# Fitting a nanobody to a Nitrosomonas calcium-binding repeat protein

This site asks a binder to cover exposed hydrophobic side chains while satisfying the aspartates and backbone groups beside them. The target is a hemolysin-type calcium-binding repeat-containing protein from Nitrosomonas, possibly a single domain of it. All structures and binding effects here are inferred by computation, not observed.

Target: MSISIDDESTGQDDFIGDDNNDHFHAGDGDNTLTGGGGDDGLDGGAGNDVLTGDLGNDVLIGGEGNDNLNGGDGDDHLDGGEGDDVLIGDLGDDVLHAGGGNDDLTGGAGNDQFSFYAAGNFTVQDFDASADLLVFESDSTGIDSLEKLLSEISSFEDTSEGVVVHFVNDVASITLIGIQSNDLSADMVGFS

Starting nanobody: QVQLVESGGGLVQPGGSLRLSCAASGRNVNKRRMNWVRQPPGKGLEWVSGIRHKGNHTVYADSVEGRFTIIRDNDKKMVYLQMTSLKTEDTAVYYCAKDIPLAAFYTGGFDSEGQGTQVTVSS

The two are predicted to dock like this:
Amino acid sequence: MSISIDDESTGQDDFIGDDNNDHFHAGDGDNTLTGGGGDDGLDGGAGNDVLTGDLGNDVLIGGEGNDNLNGGDGDDHLDGGEGDDVLIGDLGDDVLHAGGGNDDLTGGAGNDQFSFYAAGNFTVQDFDASADLLVFESDSTGIDSLEKLLSEISSFEDTSEGVVVHFVNDVASITLIGIQSNDLSADMVGFS
Amino acid sequence: QVQLVESGGGLVQPGGSLRLSCAASGRNVNKRRMNWVRQPPGKGLEWVSGIRHKGNHTVYADSVEGRFTIIRDNDKKMVYLQMTSLKTEDTAVYYCAKDIPLAAFYTGGFDSEGQGTQVTVSS
Repeated sequence: MSISIDDESTGQDDFIGDDNNDHFHAGDGDNTLTGGGGDDGLDGGAGNDVLTGDLGNDVLIGGEGNDNLNGGDGDDHLDGGEGDDVLIGDLGDDVLHAGGGNDDLTGGAGNDQFSFYAAGNFTVQDFDASADLLVFESDSTGIDSLEKLLSEISSFEDTSEGVVVHFVNDVASITLIGIQSNDLSADMVGFS
Repeated sequence: QVQLVESGGGLVQPGGSLRLSCAASGRNVNKRRMNWVRQPPGKGLEWVSGIRHKGNHTVYADSVEGRFTIIRDNDKKMVYLQMTSLKTEDTAVYYCAKDIPLAAFYTGGFDSEGQGTQVTVSS
């Protein structure tokens, strides 16, 4: 039997699922949500939340605040939301939506997508040029093509840690750890 | 060192179709990102399309999106450009090219190494 909890309280709560497909909607406050096994839905709401999908193909939504999201095993969908978030896909083919703020993204193993829809400064810790994609969400960014993307980039800055892709008017930056500007190619990007 | 030989060009009517081929040989050719670039009459090189070494992701210039398809066959060491709904502005010499960094788009410094293949779209 799946567990479904919709908690609108403002307290700090812990939500722990079982091996079934669970759905947790925390309210305000700093909450801890664990999906367990099965394909789970975790929504932190407001506050600084910790979300762990564990096994299965999970959906994790941080919401507002500085959240920590870990998809675990399986093909997961993570959305940091607003605030300075940490997103870890771990194993499987994951989709990490950074959101706004200063976010730290780790895809893990598999073919991962790092998806950008808001302004912010993003660090991608482990971009795999043979497997992963940087995805720009067209409706929110206005970036629907390679030509548009290139018109929005102001510079590529190579550092000892990686390349920083700077966007015009300082609206965003994307730091790719372990990648230099000469390693970036058109087939590393996508548009949704 | 990779060697690239383009073929399949020709004269076609507007609205027509062509399939260009790029025969690749040399060390580690299947590990290379591959691209098509073209040179219209009296103009510099412009990028057309790119494809990852595994063929799992493709990208297109706005001017050809929806009309052209890049395909690779790593067993045969071939890259193709399937062109449909051709327009007179598609007239160009087409080249395949390996590994084009994004920075080259700002400088226009695309490398072409082969002879290319001429595509002429004319009624």

Numbering runs sequentially along each chain, without an antibody scheme. Initially, binder R33, R52 and H57 surround target D187, while binder L102, F105 and Y106 cover a hydrophobic patch that includes target L146, L150 and F156. Each variant is built from and compared with the working design, the best so far.

## I100Y

I100Y is predicted to weaken binding. Binder I100 only grazes target L184 and S185, yet the tyrosine variant cannot be placed confidently. The ring may be too bulky, though such sparse contacts explain little.

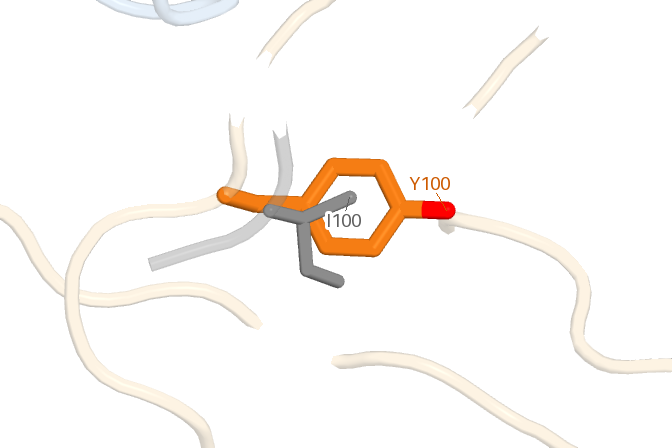
I100Y, with no target residue near enough to draw; close-ups show old side chains in gray, new ones in orange and target residues in blue. The close-ups each come from a single predicted structure, whose polar contacts are dashed; the discussion ignores those that don't recur across predictions.

## P101V + L102F

Predicted binding weakens with P101V + L102F. Binder P101 rests on target N182, while L102 nestles against target F156, L184, S185 and A186 and makes a backbone hydrogen bond to target L184. No reliable complex emerges, perhaps because the loop loses rigidity or phenylalanine crowds the site.

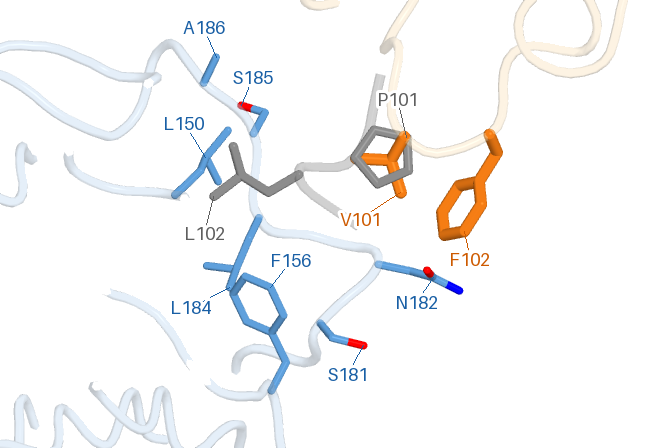
P101V + L102F laid onto the earlier pose, near target F156, N182 and L184.

## Y106F

Y106F leaves predicted binding about the same and is not kept. Removing the hydroxyl costs a hydrogen bond to the target L150 backbone, and binder R33 loses one to target S185. The ring still covers target L150 and F156 and adds I153, which may compensate.

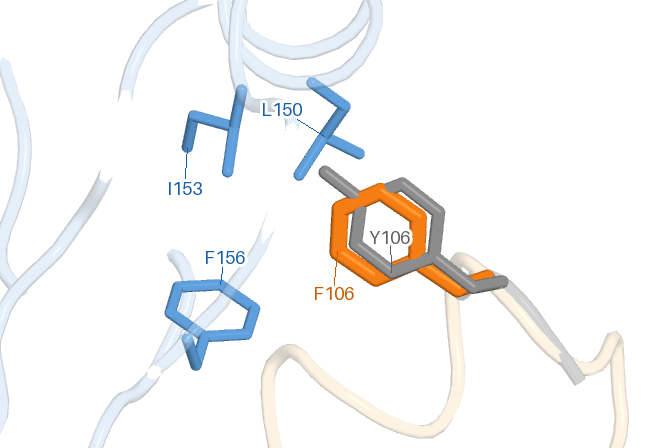
Y106F beside target L150, I153 and F156.

## R52K + H57D

R52K + H57D is expected to weaken binding. Binder R52 hydrogen-bonds to the backbone of target A131, D132 and D187, while H57 lies against target L133 and D187. The variant has no dependable pose. Lysine offers fewer hydrogen-bond donors, and aspartate could repel target D187.

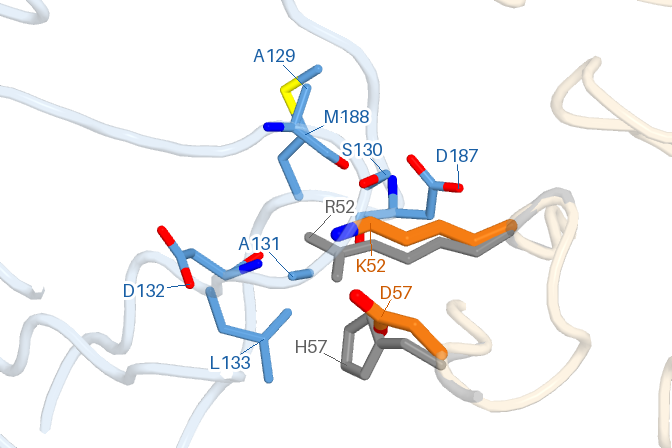
R52K + H57D laid onto the earlier pose, near target D132, L133 and D187.

## L102H + Y106I

Together, L102H + Y106I weaken computed binding. Both original side chains touch target F156, and without them the placement is uncertain. Histidine brings polarity to a greasy patch and isoleucine removes an aromatic face, so either could be responsible.

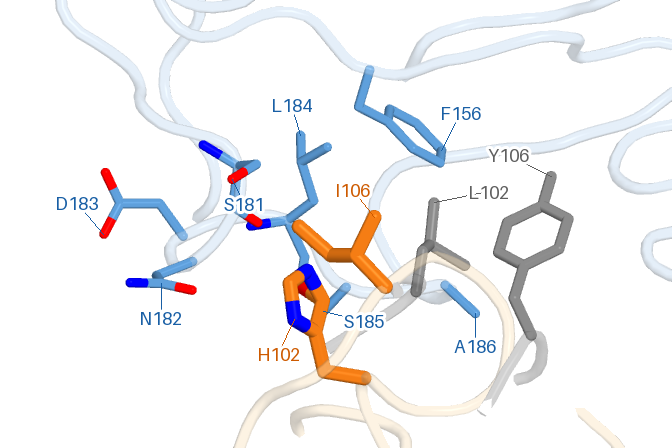
L102H + Y106I with target F156, L184 and A186.

## R52K + N56S

The prediction for R52K + N56S is weaker binding, with no trustworthy pose. Binder N56 merely brushes target S130, so losing the hydrogen bonds of R52 seems the likelier cause, although lysine is never tested alone.

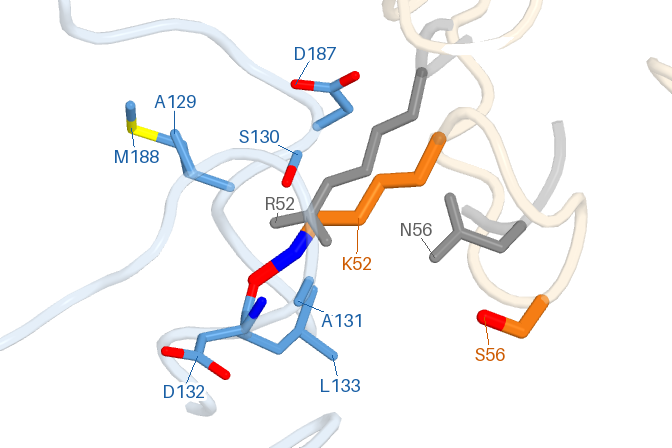
R52K + N56S near target S130, D132 and D187.

## K54N + A103V

K54N + A103V is predicted to strengthen binding and becomes the working design. Neither original residue holds a steady target contact. Now V103 reaches target F156 and N54 skims target S130. Extra hydrophobic coverage is a plausible explanation, but the two changes are not separated.

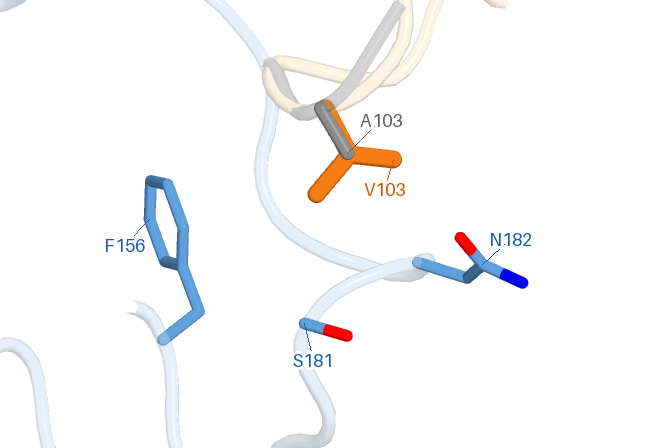
A103V beside target F156, S181 and N182.

## R33S

R33S strengthens predicted binding and is carried forward. Arginine forms a salt bridge with target D187 and a hydrogen bond to the target A129 backbone, whereas serine simply hydrogen-bonds to D187. Binder R52 takes over the salt bridge and meets target M188, and binder H53 gains a bond to the target S130 backbone. The smaller residue may give its neighbours room to settle.

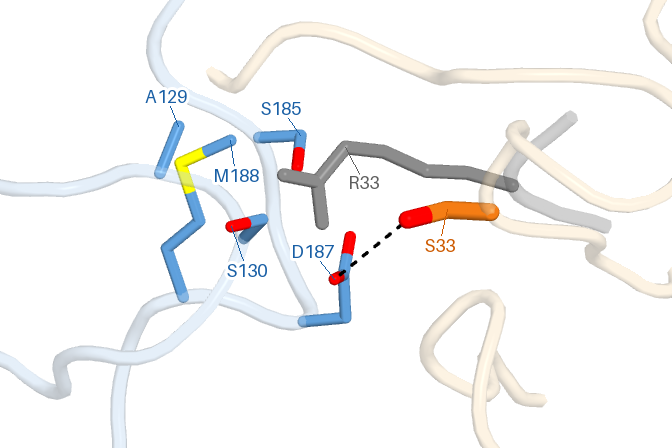
R33S with target A129, D187 and M188.

## N56L + P101S

N56L + P101S is predicted to weaken binding sharply. Binder N56 has only a glancing contact with target N111, while P101 sits against target N182. The variant finds no convincing placement. Serine may loosen the loop that carries L102, though an exposed leucine could also be costly.

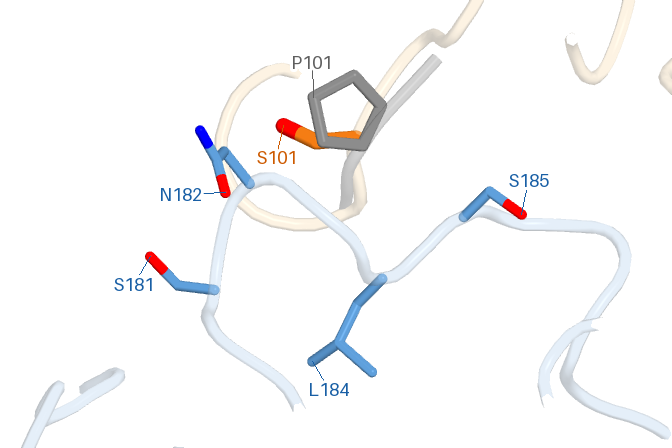
P101S near target S181, N182 and L184.

## N30S

With N30S, computed binding is essentially unchanged, and the working design stays. Neither side chain engages the target steadily.

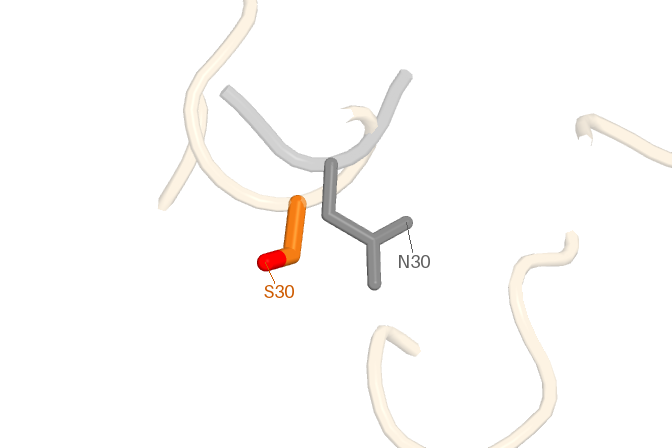
N30S, with no target residue within drawing range.

## I100L + Y106F

I100L + Y106F greatly weakens modelled binding. In the working design, I100 shares a backbone hydrogen bond with target A186 and Y106 bonds to the target L150 backbone; the variant's contacts are uncertain. Y106F alone is neutral in the starting design, so suspicion falls on leucine's different branching, although the background has since changed.

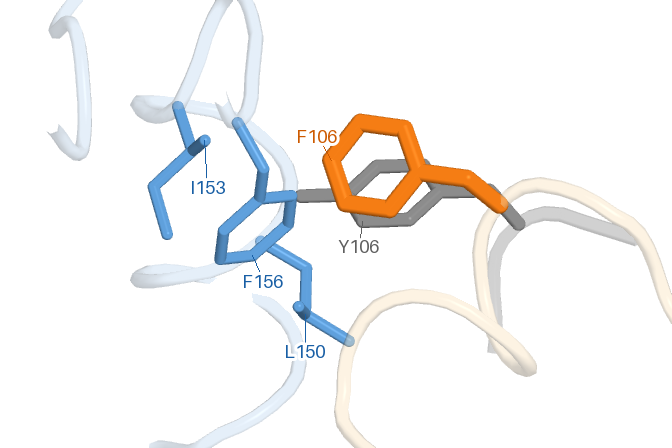
Y106F with target L150, I153 and F156.

## F105H + Y106F

Binding is predicted to weaken with F105H + Y106F. H105 keeps phenylalanine's contacts with target L146, L150 and A186, but probably suits these nonpolar partners less well. F106 stays on target F156 while leaving L150 for I153 and S154. The salt bridge from binder R52 and the backbone bond from binder I100 also disappear.

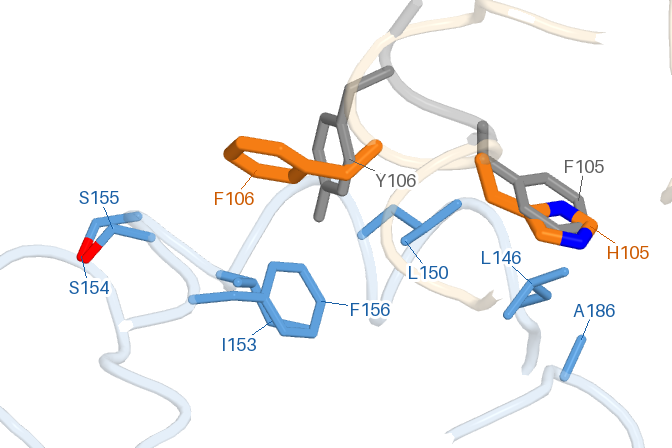
F105H + Y106F among target L146, L150, I153 and F156.

## V103L

V103L weakens binding in the prediction. Leucine retains target F156 and adds target S181, but binder I100 loses its backbone bond to target A186. The longer side chain may nudge the loop out of its preferred position.

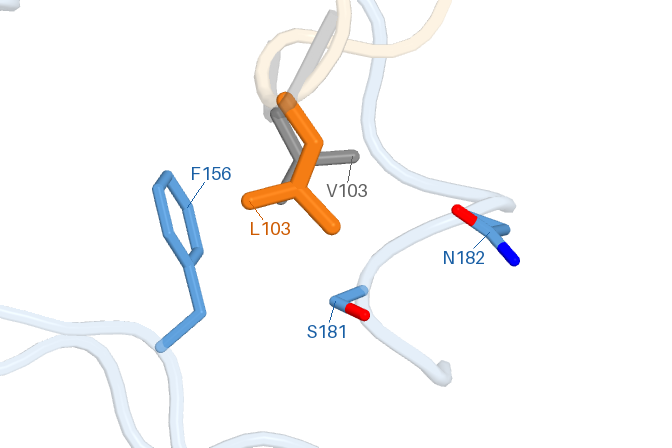
V103L beside target F156, S181 and N182.

## H57I

H57I is expected to weaken binding severely. Histidine lies against target L133 and D187 and hydrogen-bonds to the target V189 backbone, while isoleucine yields no reliable complex. This spot appears to favor a flat, polar ring over a branched hydrocarbon.

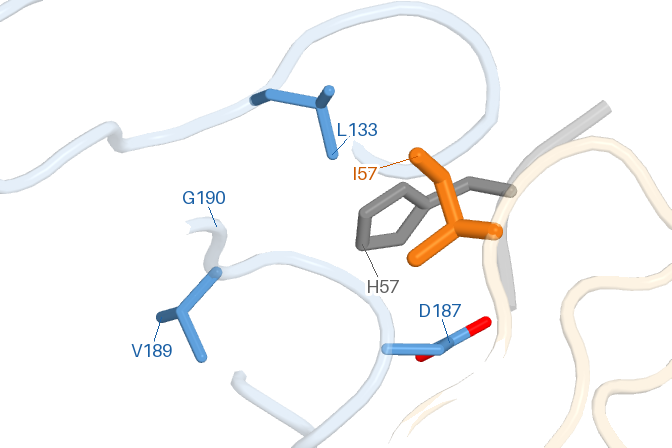
H57I with target L133, D187 and V189.

## R32H

R32H is predicted to strengthen binding and joins the working design. Neither residue touches the target consistently, so the contacts do not explain the gain.

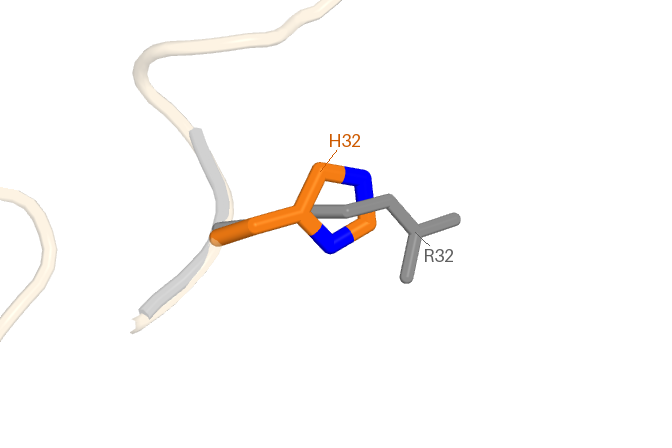
R32H, with no target residue close enough to show.

## R52I + H53S

R52I + H53S weakens computed binding. I52 touches target S130, A131 and D187, but lacks arginine's salt bridge and its bonds to the target A129 and D132 backbone. S53 gives up histidine's hydrogen bond to target S130. Binder N54 gains one there, apparently without making up for the losses.

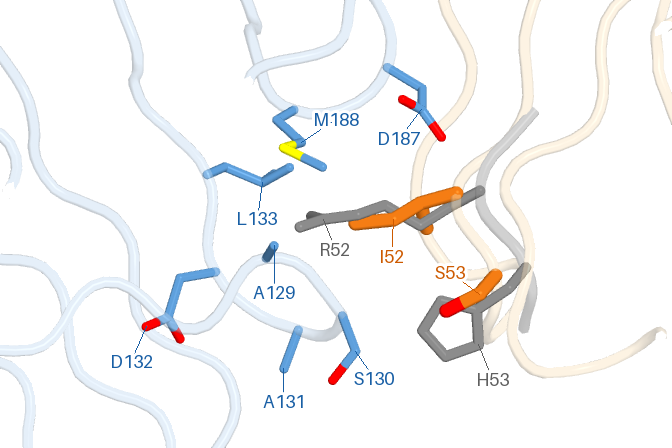
R52I + H53S near target A129, S130, D132 and D187.

## N54Y + L102Y

Much weaker binding is predicted for N54Y + L102Y, whose placement is unresolved. Binder N54 has no stable partner at this stage, whereas L102 is surrounded by target L150, F156, L184, S185 and A186. Tyrosine probably overfills that space, though Y54 may contribute.

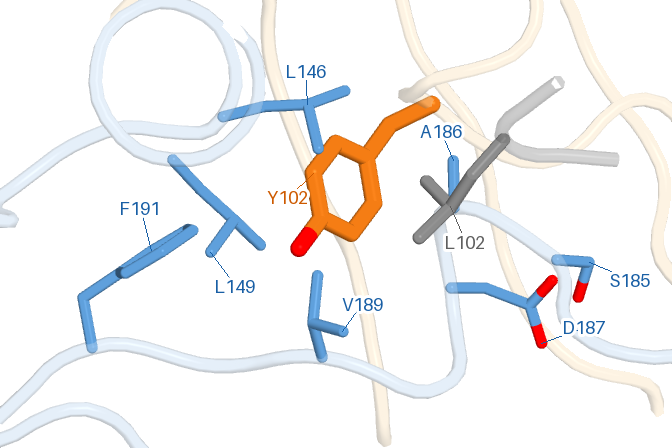
L102Y laid onto the earlier pose, near target L146, A186 and V189.

## F105I + T107N

F105I + T107N is predicted to strengthen binding, and both changes are kept. F105 touches target L146, L150 and A186, but I105 retains only L150. Meanwhile, binder L102 gains target L146 and binder W47 gains target A186. This repacking may outweigh losing the R52 salt bridge and I100 backbone bond. Neither T107 nor N107 contacts the target steadily, but an indirect contribution remains possible.

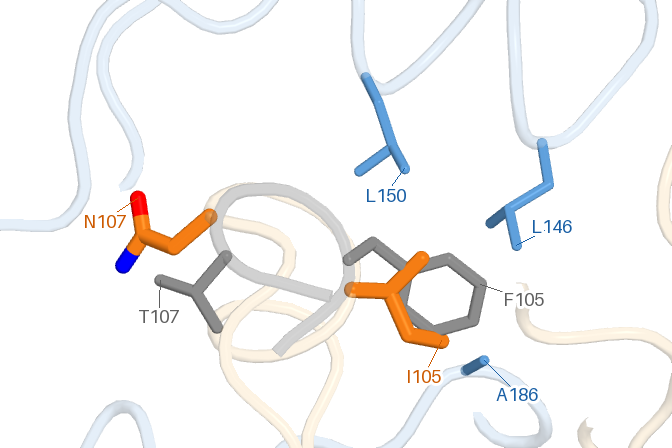
F105I + T107N with target L146, L150 and A186.

## R32H + R33S + K54N + A103V + F105I + T107N

The best design overall combines these changes. Its modelled interface is confident, and its predicted binding is far stronger than that of the starting nanobody.

Final nanobody: QVQLVESGGGLVQPGGSLRLSCAASGRNVNKHSMNWVRQPPGKGLEWVSGIRHNGNHTVYADSVEGRFTIIRDNDKKMVYLQMTSLKTEDTAVYYCAKDIPLVAIYNGGFDSEGQGTQVTVSS

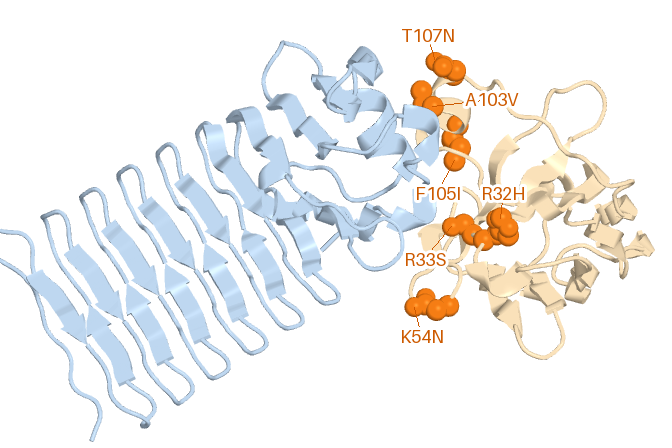
The final complex, with the target pale blue, the binder pale orange and changed side chains as orange spheres.

## What this target wants from a binder

Around target D187, the predictions favor hydrogen-bonding side chains: a small serine at binder position 33, arginine at 52 reaching the target backbone, and histidines at 53 and 57. A salt bridge appears optional, since the final model has none to D187.

On the patch formed by target L146, L150 and F156, they favor modestly sized hydrophobic residues, namely binder L102, V103 and I105, beside an aromatic ring at 106. Binder I100 and P101 probably shape this loop, while binder W47 and V59 cover target A186.

The predictions argue against tyrosine at binder position 100, leucine at 103 and especially isoleucine at 57. Evidence from paired changes also discourages replacing binder R52 or P101, putting a ring at 102, or introducing histidine at 105.